The binder, an antibody Fv, covered a largely helical surface on the B5 domain of the phenylalanine–tRNA ligase beta subunit from Neisseria meningitidis serogroup A / serotype 4A. On this surface, a run of acidic residues extended from a loop into a helix, beside a nonpolar patch of valine, leucine, isoleucine and glycine and a few scattered arginines. All structures and binding outcomes described here were computed, and none was measured experimentally.

Target sequence: PEVKQVGLRLGRLKTVLGVDIPSEQVETILQHLGLQPEKTAEGFRVTAPSFRFDIEIEADLIEEIGRVYGYENIPD

Starting design: VH: QVQLVQSGAEVKKPGASVKVSCKAFGYTFTNYVIHWVRQAPGQGLEWVGWINPNSGNTNYAQKFQGRVTMTRDTSISTAYMELSRLRSDDTAVYYCARDARRGVPYGRFAYWGQGTMVTVSS VL: DIQMTQSPSSVSASVGDRVTIACRASQSFINLVNWYQQRPGKAPQLLIYANDFLQSGVPSRFSGSGSGTDFTLTINSLQPEDFATYYCQQYSREPFTFGGGTKLEIK

Backbone model:
């Protein structure tokens, strides 16, 4: 199975979602989702496990982050 | 191809119950949440709730708490919505819709069943 | 609950026109807004998700925008198949709520 890497630009994230989420919080959200973020100059390079068929492009990451951030508290 | 096929139209009297089925094809049924959305004739769309077919967990809009029960049968990849104590304003087309994201209810409805008309009349 | 209010409730337009449909949320939230097209007698079909991303297979003449409480769907150069009812929907938090719809009719 292929390992997928998807770039995430913090500037684009802010533009799309309309909020300025601190980079440390973005990193935490991505890790909680089971993704592996690595810092880059513009944001993150994010590695997704192969079973996450729904993570292929930056838009997929932005939607995931926005949904988690918008709920604030996700039950186990 | 992802497809959701719903049971046929129902006519019920006030006070009765109705159970609508939604059979899934073309994907692993337990990987995605199923939502139910209804539409009264000539009206807009109203979210009823969701079921996670893997766990059986549900969440219902407050308006339907106590009257709706969502279940599933994973052996036949089918979700069900049962609405009890029917009244005339429950007359609507009931749609099942699959969530776009694996595992959790996101609320993006990319795949819809064809709809099931439920008519409640005396 | 986040209420979504759509305007106008209907609009008449001609093929080739540019149409803008508005959706207002009762409170500010993250820009997780979907737009759906519904033809008579059919289930809704997703056009736009996360405010401005096109669903796969949707023509580029459709676009979404907005922030805060104000969101729009724009259809550039209307085609005959675009005459339908359009719904916005927020999915920032439950309950997931829809606008009342905008019927787009041939002038």
């Amino acid at each position: 199975p292929e390992v997928k890497q998807v770039g995430l630009r913090l500037g684009r994230l802010k533009t799309v979602l309309g909020v300025d989420i601190p980079s440390e919080q973005v990193e935490t959200i991505l890790q909680h989702l089971g993704l592996q973020p690595e810092k880059t100059a513009e944001g993150f390079r994010v590695t997704a496990p192969s079973f996450r068929f729904d993570i292929e492009i930056e838009a997929d990451l932005i939607e995931e982050i926005g949904r988690v951030y918008g709920y604030e508290n996700i039950p186990d | 191809q992802v497809q959701l096929v719903q049971s046929g139209a129902e006519v019920k009297k006030p006070g009765a119950s109705v159970k609508v089925s939604c059979k899934a094809f073309g994907y692993t049924f337990t990987n995605y949440v199923i939502h139910w959305v209804r539409q009264a004739p000539g009206q807009g769309l109203e979210w009823v709730g969701w079921i996670n077919p893997n766990s059986g967990n549900t969440n219902y809009a407050q308006k339907f708490q106590g009257r709706v029960t969502m279940t599933r049968d994973t052996s036949i990849s089918t979700a069900y919505m049962e609405l009890s104590r029917l009244r005339s304003d429950d007359t609507a087309v009931y749609y099942c819709a699959r969530d776009a994201r694996r595992g959790v209810p996101y609320g993006r409805f990319a795949y819809w069943g064809q709809g099931t008309m439920v008519t409640v009349s005396s | 609950d986040i209420q979504m209010t759509q305007s106008p409730s209907s609009v008449s337009a001609s093929v080739g026109d540019r149409v803008t449909i508005a959706c207002r949320a009762s409170q500010s939230f993250i820009n997780l807004v979907n737009w759906y097209q519904q033809r008579p007698g059919k289930a809704p079909q997703l056009l736009i998700y996360a405010n401005d991303f096109l669903q796969s297979g949707v023509p580029s003449r459709f676009s979404g925008s907005g922030s805060g409480t104000d969101f729009t769907l724009t259809i550039n150069s209307l085609q005959p198949e675009d005459f339908a009812t359009y719904y916005c929907q927020q999915y920032s938090r439950e309950p997931f709520t829809f606008g009342g719809g905008t019927k787009l009719e041939i002038k």

Residues were numbered sequentially along each chain, without an antibody numbering scheme. In the starting model, heavy-chain CDR-H3 faced the acidic stretch, while light-chain CDR-L1 and CDR-L2 lay across the nonpolar patch. Each variant was made from the best design so far and compared with it.

The light-chain mutation R93P, in CDR-L3, was predicted to be beneficial. Arg93 had only grazed target Gly70 and Tyr71, and proline made no lasting contact. Elsewhere, heavy-chain Arg108 gained a salt bridge to target Asp60, and light-chain Leu32 and Tyr49 settled against target Glu63 and Ile57, respectively, although heavy-chain Arg102 and light-chain Asn31 lost hydrogen bonds to the target backbone. Because proline restricts backbone motion, it may have acted indirectly through the shape of the loop. R93P was carried forward.

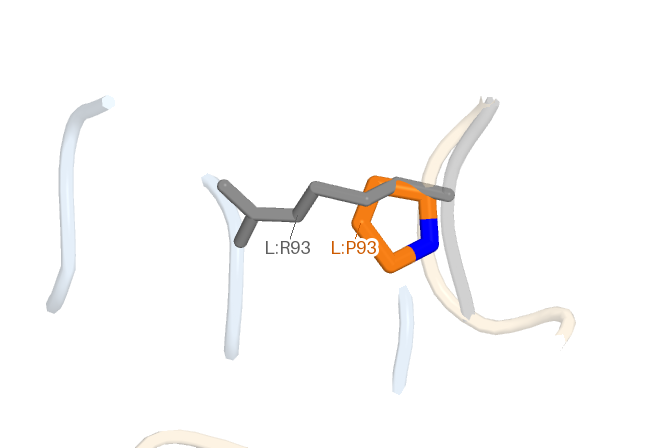
Light-chain R93P, with the old binder laid onto the new pose, the old side chain in gray and the new in orange; target residues, blue in the close-ups, are too distant to be drawn here. Here and below, any dashes link polar atoms that lie close in one sampled model; only those that persist from model to model count as bonds in the text.

With heavy-chain R101Y, in CDR-H3, the modelled interface deteriorated sharply. Arg101 had formed salt bridges with target Asp54, Asp60, Glu63 and Glu64, as well as hydrogen bonds to the backbone of both aspartates. The variant could not be placed reliably on the target, so its contacts were unknown. A neutral tyrosine presumably could not replace a guanidinium group that both offset the clustered negative charge and donated hydrogen bonds in several directions.

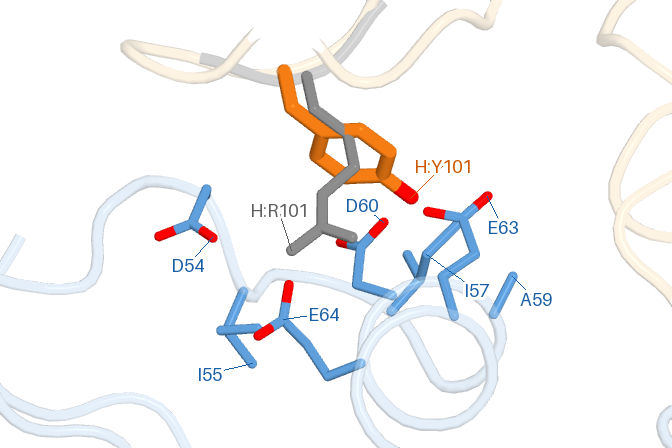
Heavy-chain R101Y, laid onto the earlier design's pose, with target residues including Asp54, Asp60, Glu63 and Glu64.

Light-chain I30L, in CDR-L1, was predicted to destabilize the complex greatly. Ile30 had nestled among target Leu17, Val19, Gly66, Tyr69 and Gly70, whereas the leucine variant gave no dependable binding geometry. The two side chains share the same size and nonpolar character but branch at different carbons, which suggested that this site depended on shape as well as hydrophobicity.

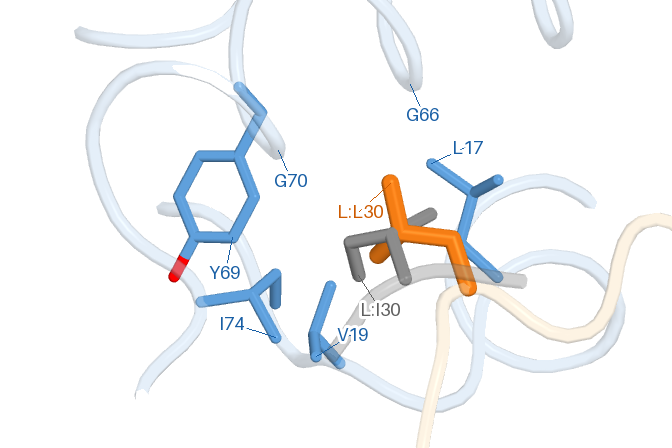
Light-chain I30L beside target Leu17, Val19, Gly66, Tyr69, Gly70 and Ile74.

The variant carrying light-chain F53M, in CDR-L2, was expected to be a weaker binder. Phe53 had rested against target Arg12, Ala59 and Ile62, and methionine retained only the contact with Arg12. A narrow, flexible side chain probably covered this helical surface less completely than a flat ring, and phenylalanine was kept.

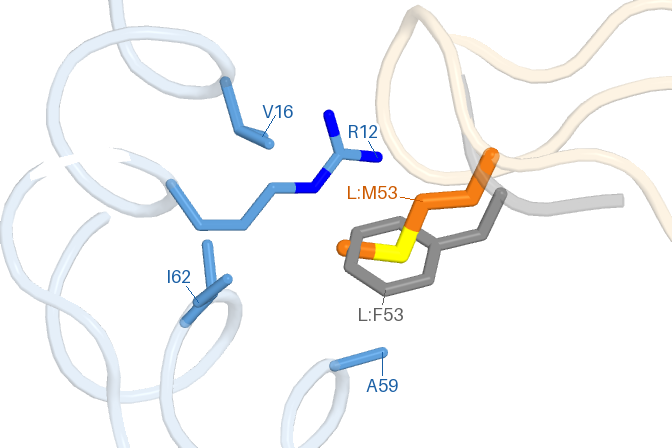
Light-chain F53M with target Arg12, Val16, Ala59 and Ile62.

When light-chain L32F was introduced into CDR-L1, the modelled interface improved. In the best design so far, Leu32 had touched only target Glu63, while phenylalanine also reached target Leu17, Ile62 and Gly66. Heavy-chain Tyr106 meanwhile exchanged its contact with target Glu64 for a hydrogen bond to the backbone of Glu63. The larger ring appeared to fill space over the nonpolar patch, where a glycine left room for close approach. L32F was carried forward alongside R93P.

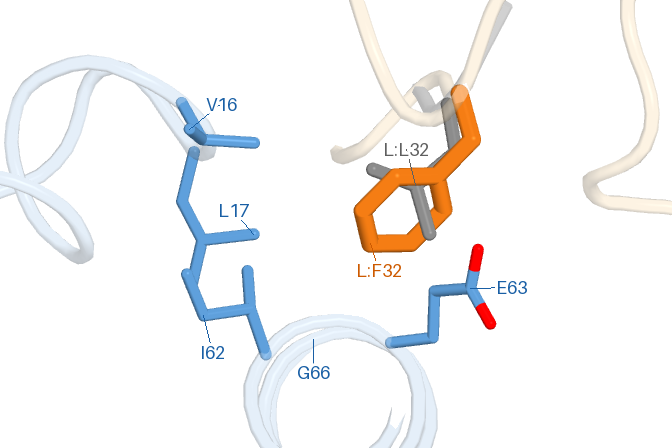
Light-chain L32F among target Val16, Leu17, Ile62, Glu63 and Gly66.

Heavy-chain R108K, in CDR-H3, was predicted to be harmful. Arg108 had formed salt bridges with both target Asp60 and Glu63, but lysine engaged only Glu63, and heavy-chain Arg101 also lost its bridge to Asp60. Since the charge was preserved, the likely difference was the broad guanidinium group, which can span neighbouring carboxylates more readily than a single amine.

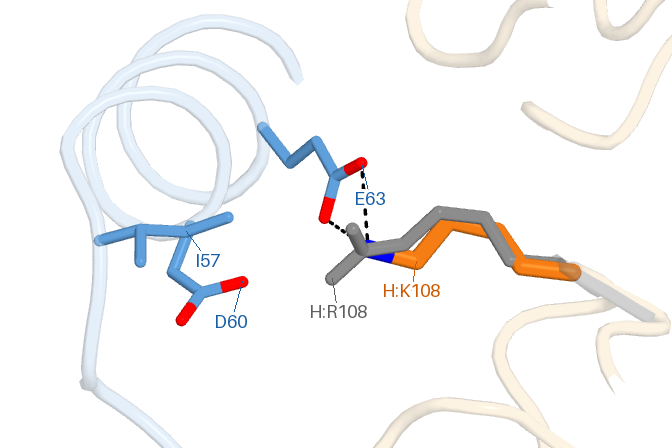
Heavy-chain R108K with target Ile57, Asp60 and Glu63.

Light-chain F53V gave a variant expected to be a much weaker binder. Valine only brushed target Arg12 and gave up the ring's contacts with Ala59 and Ile62, while light-chain Asn51 no longer lay against target Val16. Together with the milder loss for methionine, this suggested that the position needed both reach and breadth, and that the short valine supplied neither.

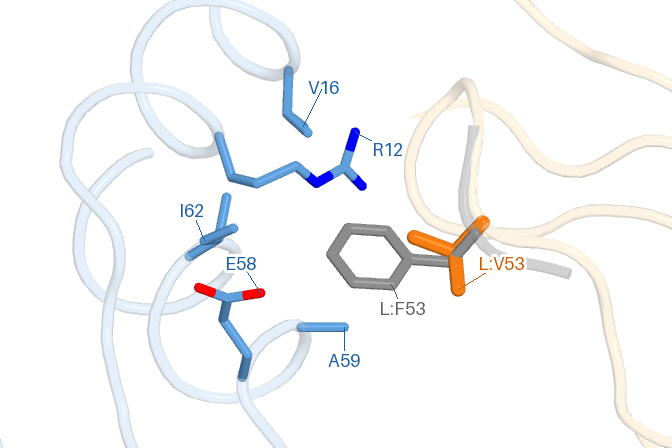
Light-chain F53V beside target Arg12, Val16, Glu58, Ala59 and Ile62.

In CDR-L3, light-chain S92R was predicted to be deleterious. Ser92 had made only glancing contact with target Arg67. The new arginine pressed against that residue, bringing two positive charges together, and heavy-chain Tyr106 lost its own packing there. Electrostatic repulsion plausibly outweighed the added contact.

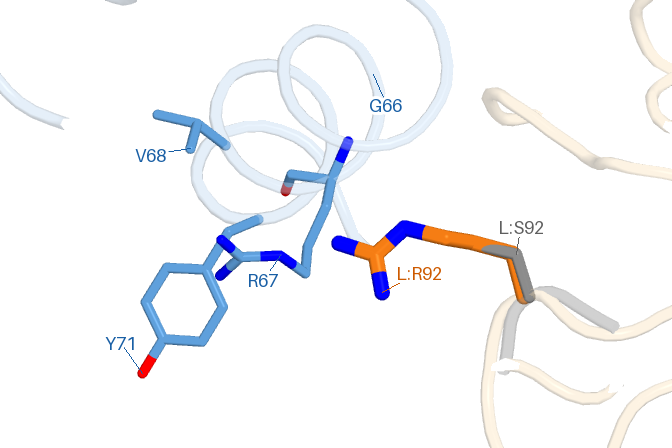
Light-chain S92R with target Gly66, Arg67, Val68 and Tyr71.

Light-chain V33L, in CDR-L1, was predicted to destabilize the complex severely. Val33 had no persistent contact with the target, and the variant's placement was uncertain, so the contacts did not explain the result. One possibility was that valine supported the loop conformation that presented light-chain Ile30 and Phe32.

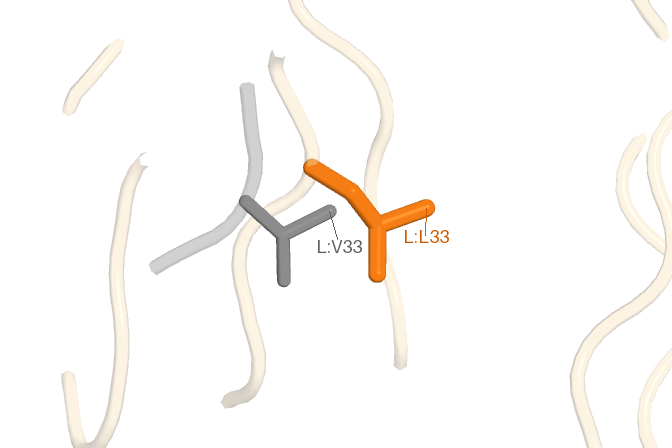
Light-chain V33L, with no target residue near enough to be drawn.

The heavy-chain mutation R108M was predicted to be very harmful. Methionine skimmed target Glu63 and could form neither of the arginine's salt bridges to Asp60 and Glu63. New packing by light-chain Phe29 and Ala50, against target Ile74 and Glu63 respectively, did not make up the loss. The order of arginine, then lysine, then methionine implied that positive charge mattered here and that arginine delivered it best.

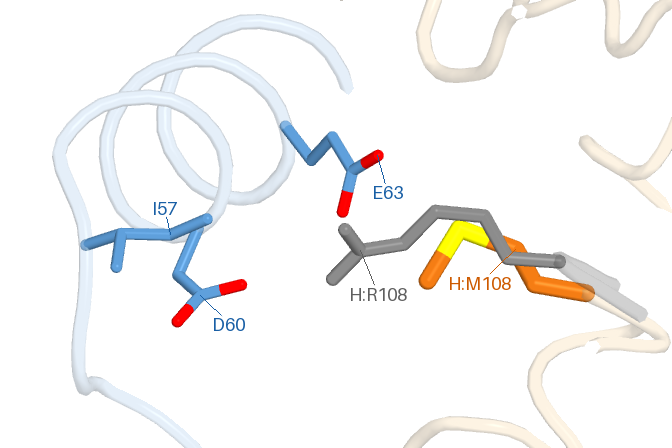
Heavy-chain R108M beside target Ile57, Asp60 and Glu63.

Light-chain S92G was predicted to be neutral. The marginal contact between serine and target Arg67 disappeared, and light-chain Phe29 picked up a contact with target Pro75. The serine side chain therefore seemed to contribute little, and the penalty for arginine at this position probably arose from what it added. The best design so far retained Ser92.

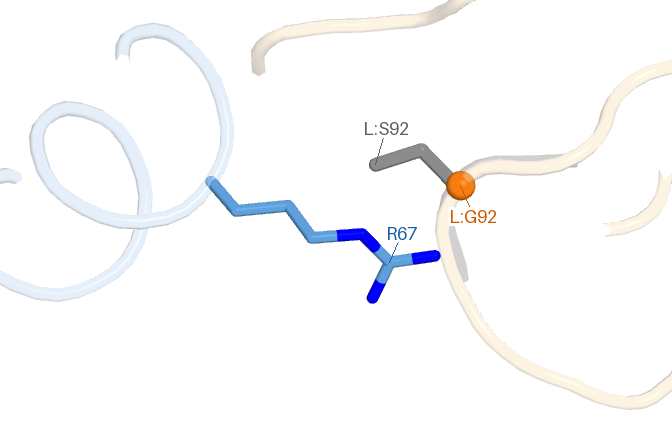
Light-chain S92G with target Arg67.

Heavy-chain Y106S, in CDR-H3, was predicted to stabilize the complex. Tyr106 had lain against target Glu63 and Arg67, hydrogen bonding to Arg67 and to the backbone of Glu63, whereas serine made no sustained contact. Elsewhere, heavy-chain Val104 came to rest on target Asp54, and light-chain Phe32 extended its contacts to target Val16. The local losses did not account for the gain, but removing a bulky ring may have let the surrounding residues seat better. Y106S was carried forward with the two light-chain mutations.

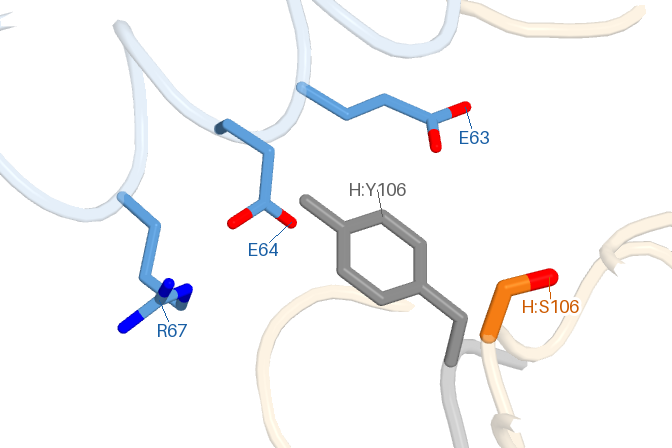
Heavy-chain Y106S beside target Glu63, Glu64 and Arg67.

With light-chain F32S, the modelled interface deteriorated greatly. Phe32 had by then spanned target Val16, Leu17, Ile62, Glu63 and Gly66, and no trustworthy arrangement of the complex emerged with serine. A small polar side chain presumably left this patch uncovered, consistent with the earlier advantage of phenylalanine over leucine.

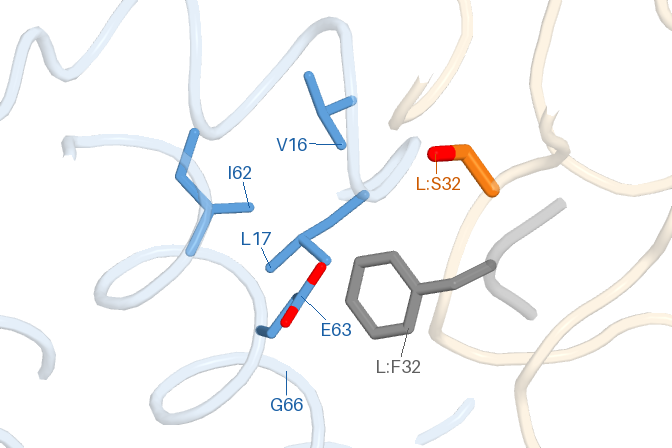
Light-chain F32S with target Val16, Leu17, Ile62, Glu63 and Gly66.

Light-chain N51Y, in CDR-L2, was predicted to be strongly deleterious. Asn51 had both touched target Val16 and hydrogen bonded to its backbone. Tyrosine lay against target Thr15 and Val16 without that bond, and although light-chain Asn31 gained a bond to the same backbone, light-chain Phe32 lost its contact with Val16. The ring may have crowded a site better suited to a compact amide.

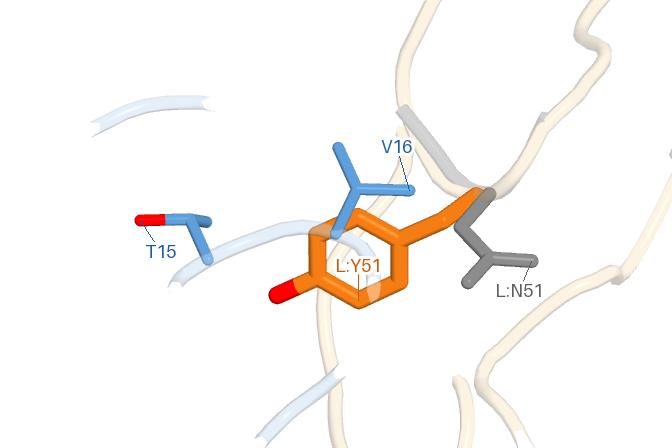
Light-chain N51Y beside target Thr15 and Val16.

The variant with light-chain D52E, also in CDR-L2, was expected to be a weaker binder. Glutamate preserved the aspartate's salt bridge to target Arg12, and it added packing against Arg12 and Val16 and a hydrogen bond to Thr15. These contacts offered no explanation for the decline, although ordering a longer, more flexible side chain may have carried a cost. Aspartate was retained.

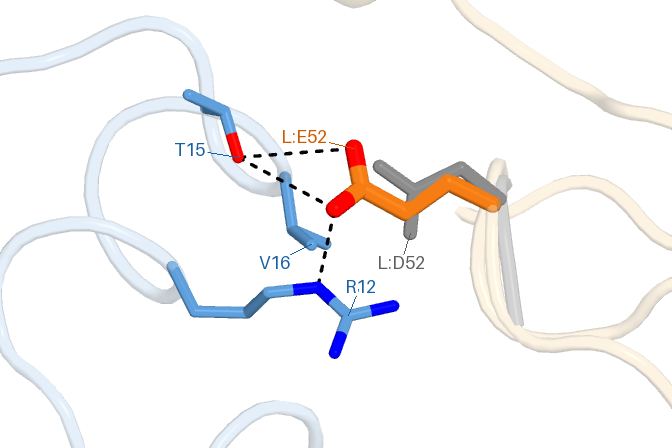
Light-chain D52E with target Arg12, Thr15 and Val16.

The best design overall combined light-chain R93P+L32F with heavy-chain Y106S. It was expected to be a much stronger binder than the starting design, and its interface was modelled with confidence.

Final design: VH: QVQLVQSGAEVKKPGASVKVSCKAFGYTFTNYVIHWVRQAPGQGLEWVGWINPNSGNTNYAQKFQGRVTMTRDTSISTAYMELSRLRSDDTAVYYCARDARRGVPSGRFAYWGQGTMVTVSS VL: DIQMTQSPSSVSASVGDRVTIACRASQSFINFVNWYQQRPGKAPQLLIYANDFLQSGVPSRFSGSGSGTDFTLTINSLQPEDFATYYCQQYSPEPFTFGGGTKLEIK

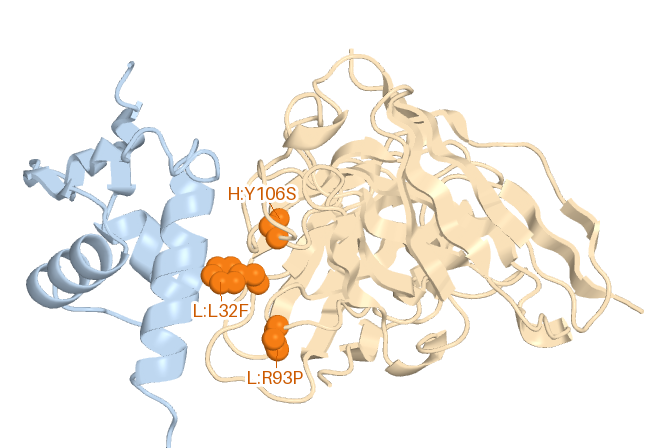
The whole final complex, with the target in pale blue, the binder in pale orange and the side chains changed by light-chain R93P+L32F and heavy-chain Y106S as orange spheres.

Taken together, the predictions favored a binder that met the acidic stretch with arginines and the nonpolar patch with closely fitted hydrophobic side chains. Heavy-chain Arg101 and Arg108 between them engaged target Asp54, Asp60, Glu63 and Glu64. On the light chain, the preferred residues were a beta-branched Ile30 against target Leu17, Val19, Gly66 and Tyr69, an aromatic Phe32 over target Val16, Leu17 and Ile62, and an aromatic Phe53 against target Arg12, Ala59 and Ile62. Short polar side chains suited light-chain positions 51 and 52, where asparagine bonded to the backbone of target Val16 and aspartate paired with target Arg12. Light-chain Tyr49 and Tyr91 also contacted the target but were not varied.

Around these positions, the predictions favored proline at light-chain 93, valine at light-chain 33 and serine at heavy-chain 106, although none held a steady contact with the target. They disfavored replacing either of the two arginines, even with lysine at heavy-chain 108, trading the phenylalanines for smaller side chains, enlarging light-chain residues 33, 51 or 52, and placing a positive charge beside target Arg67.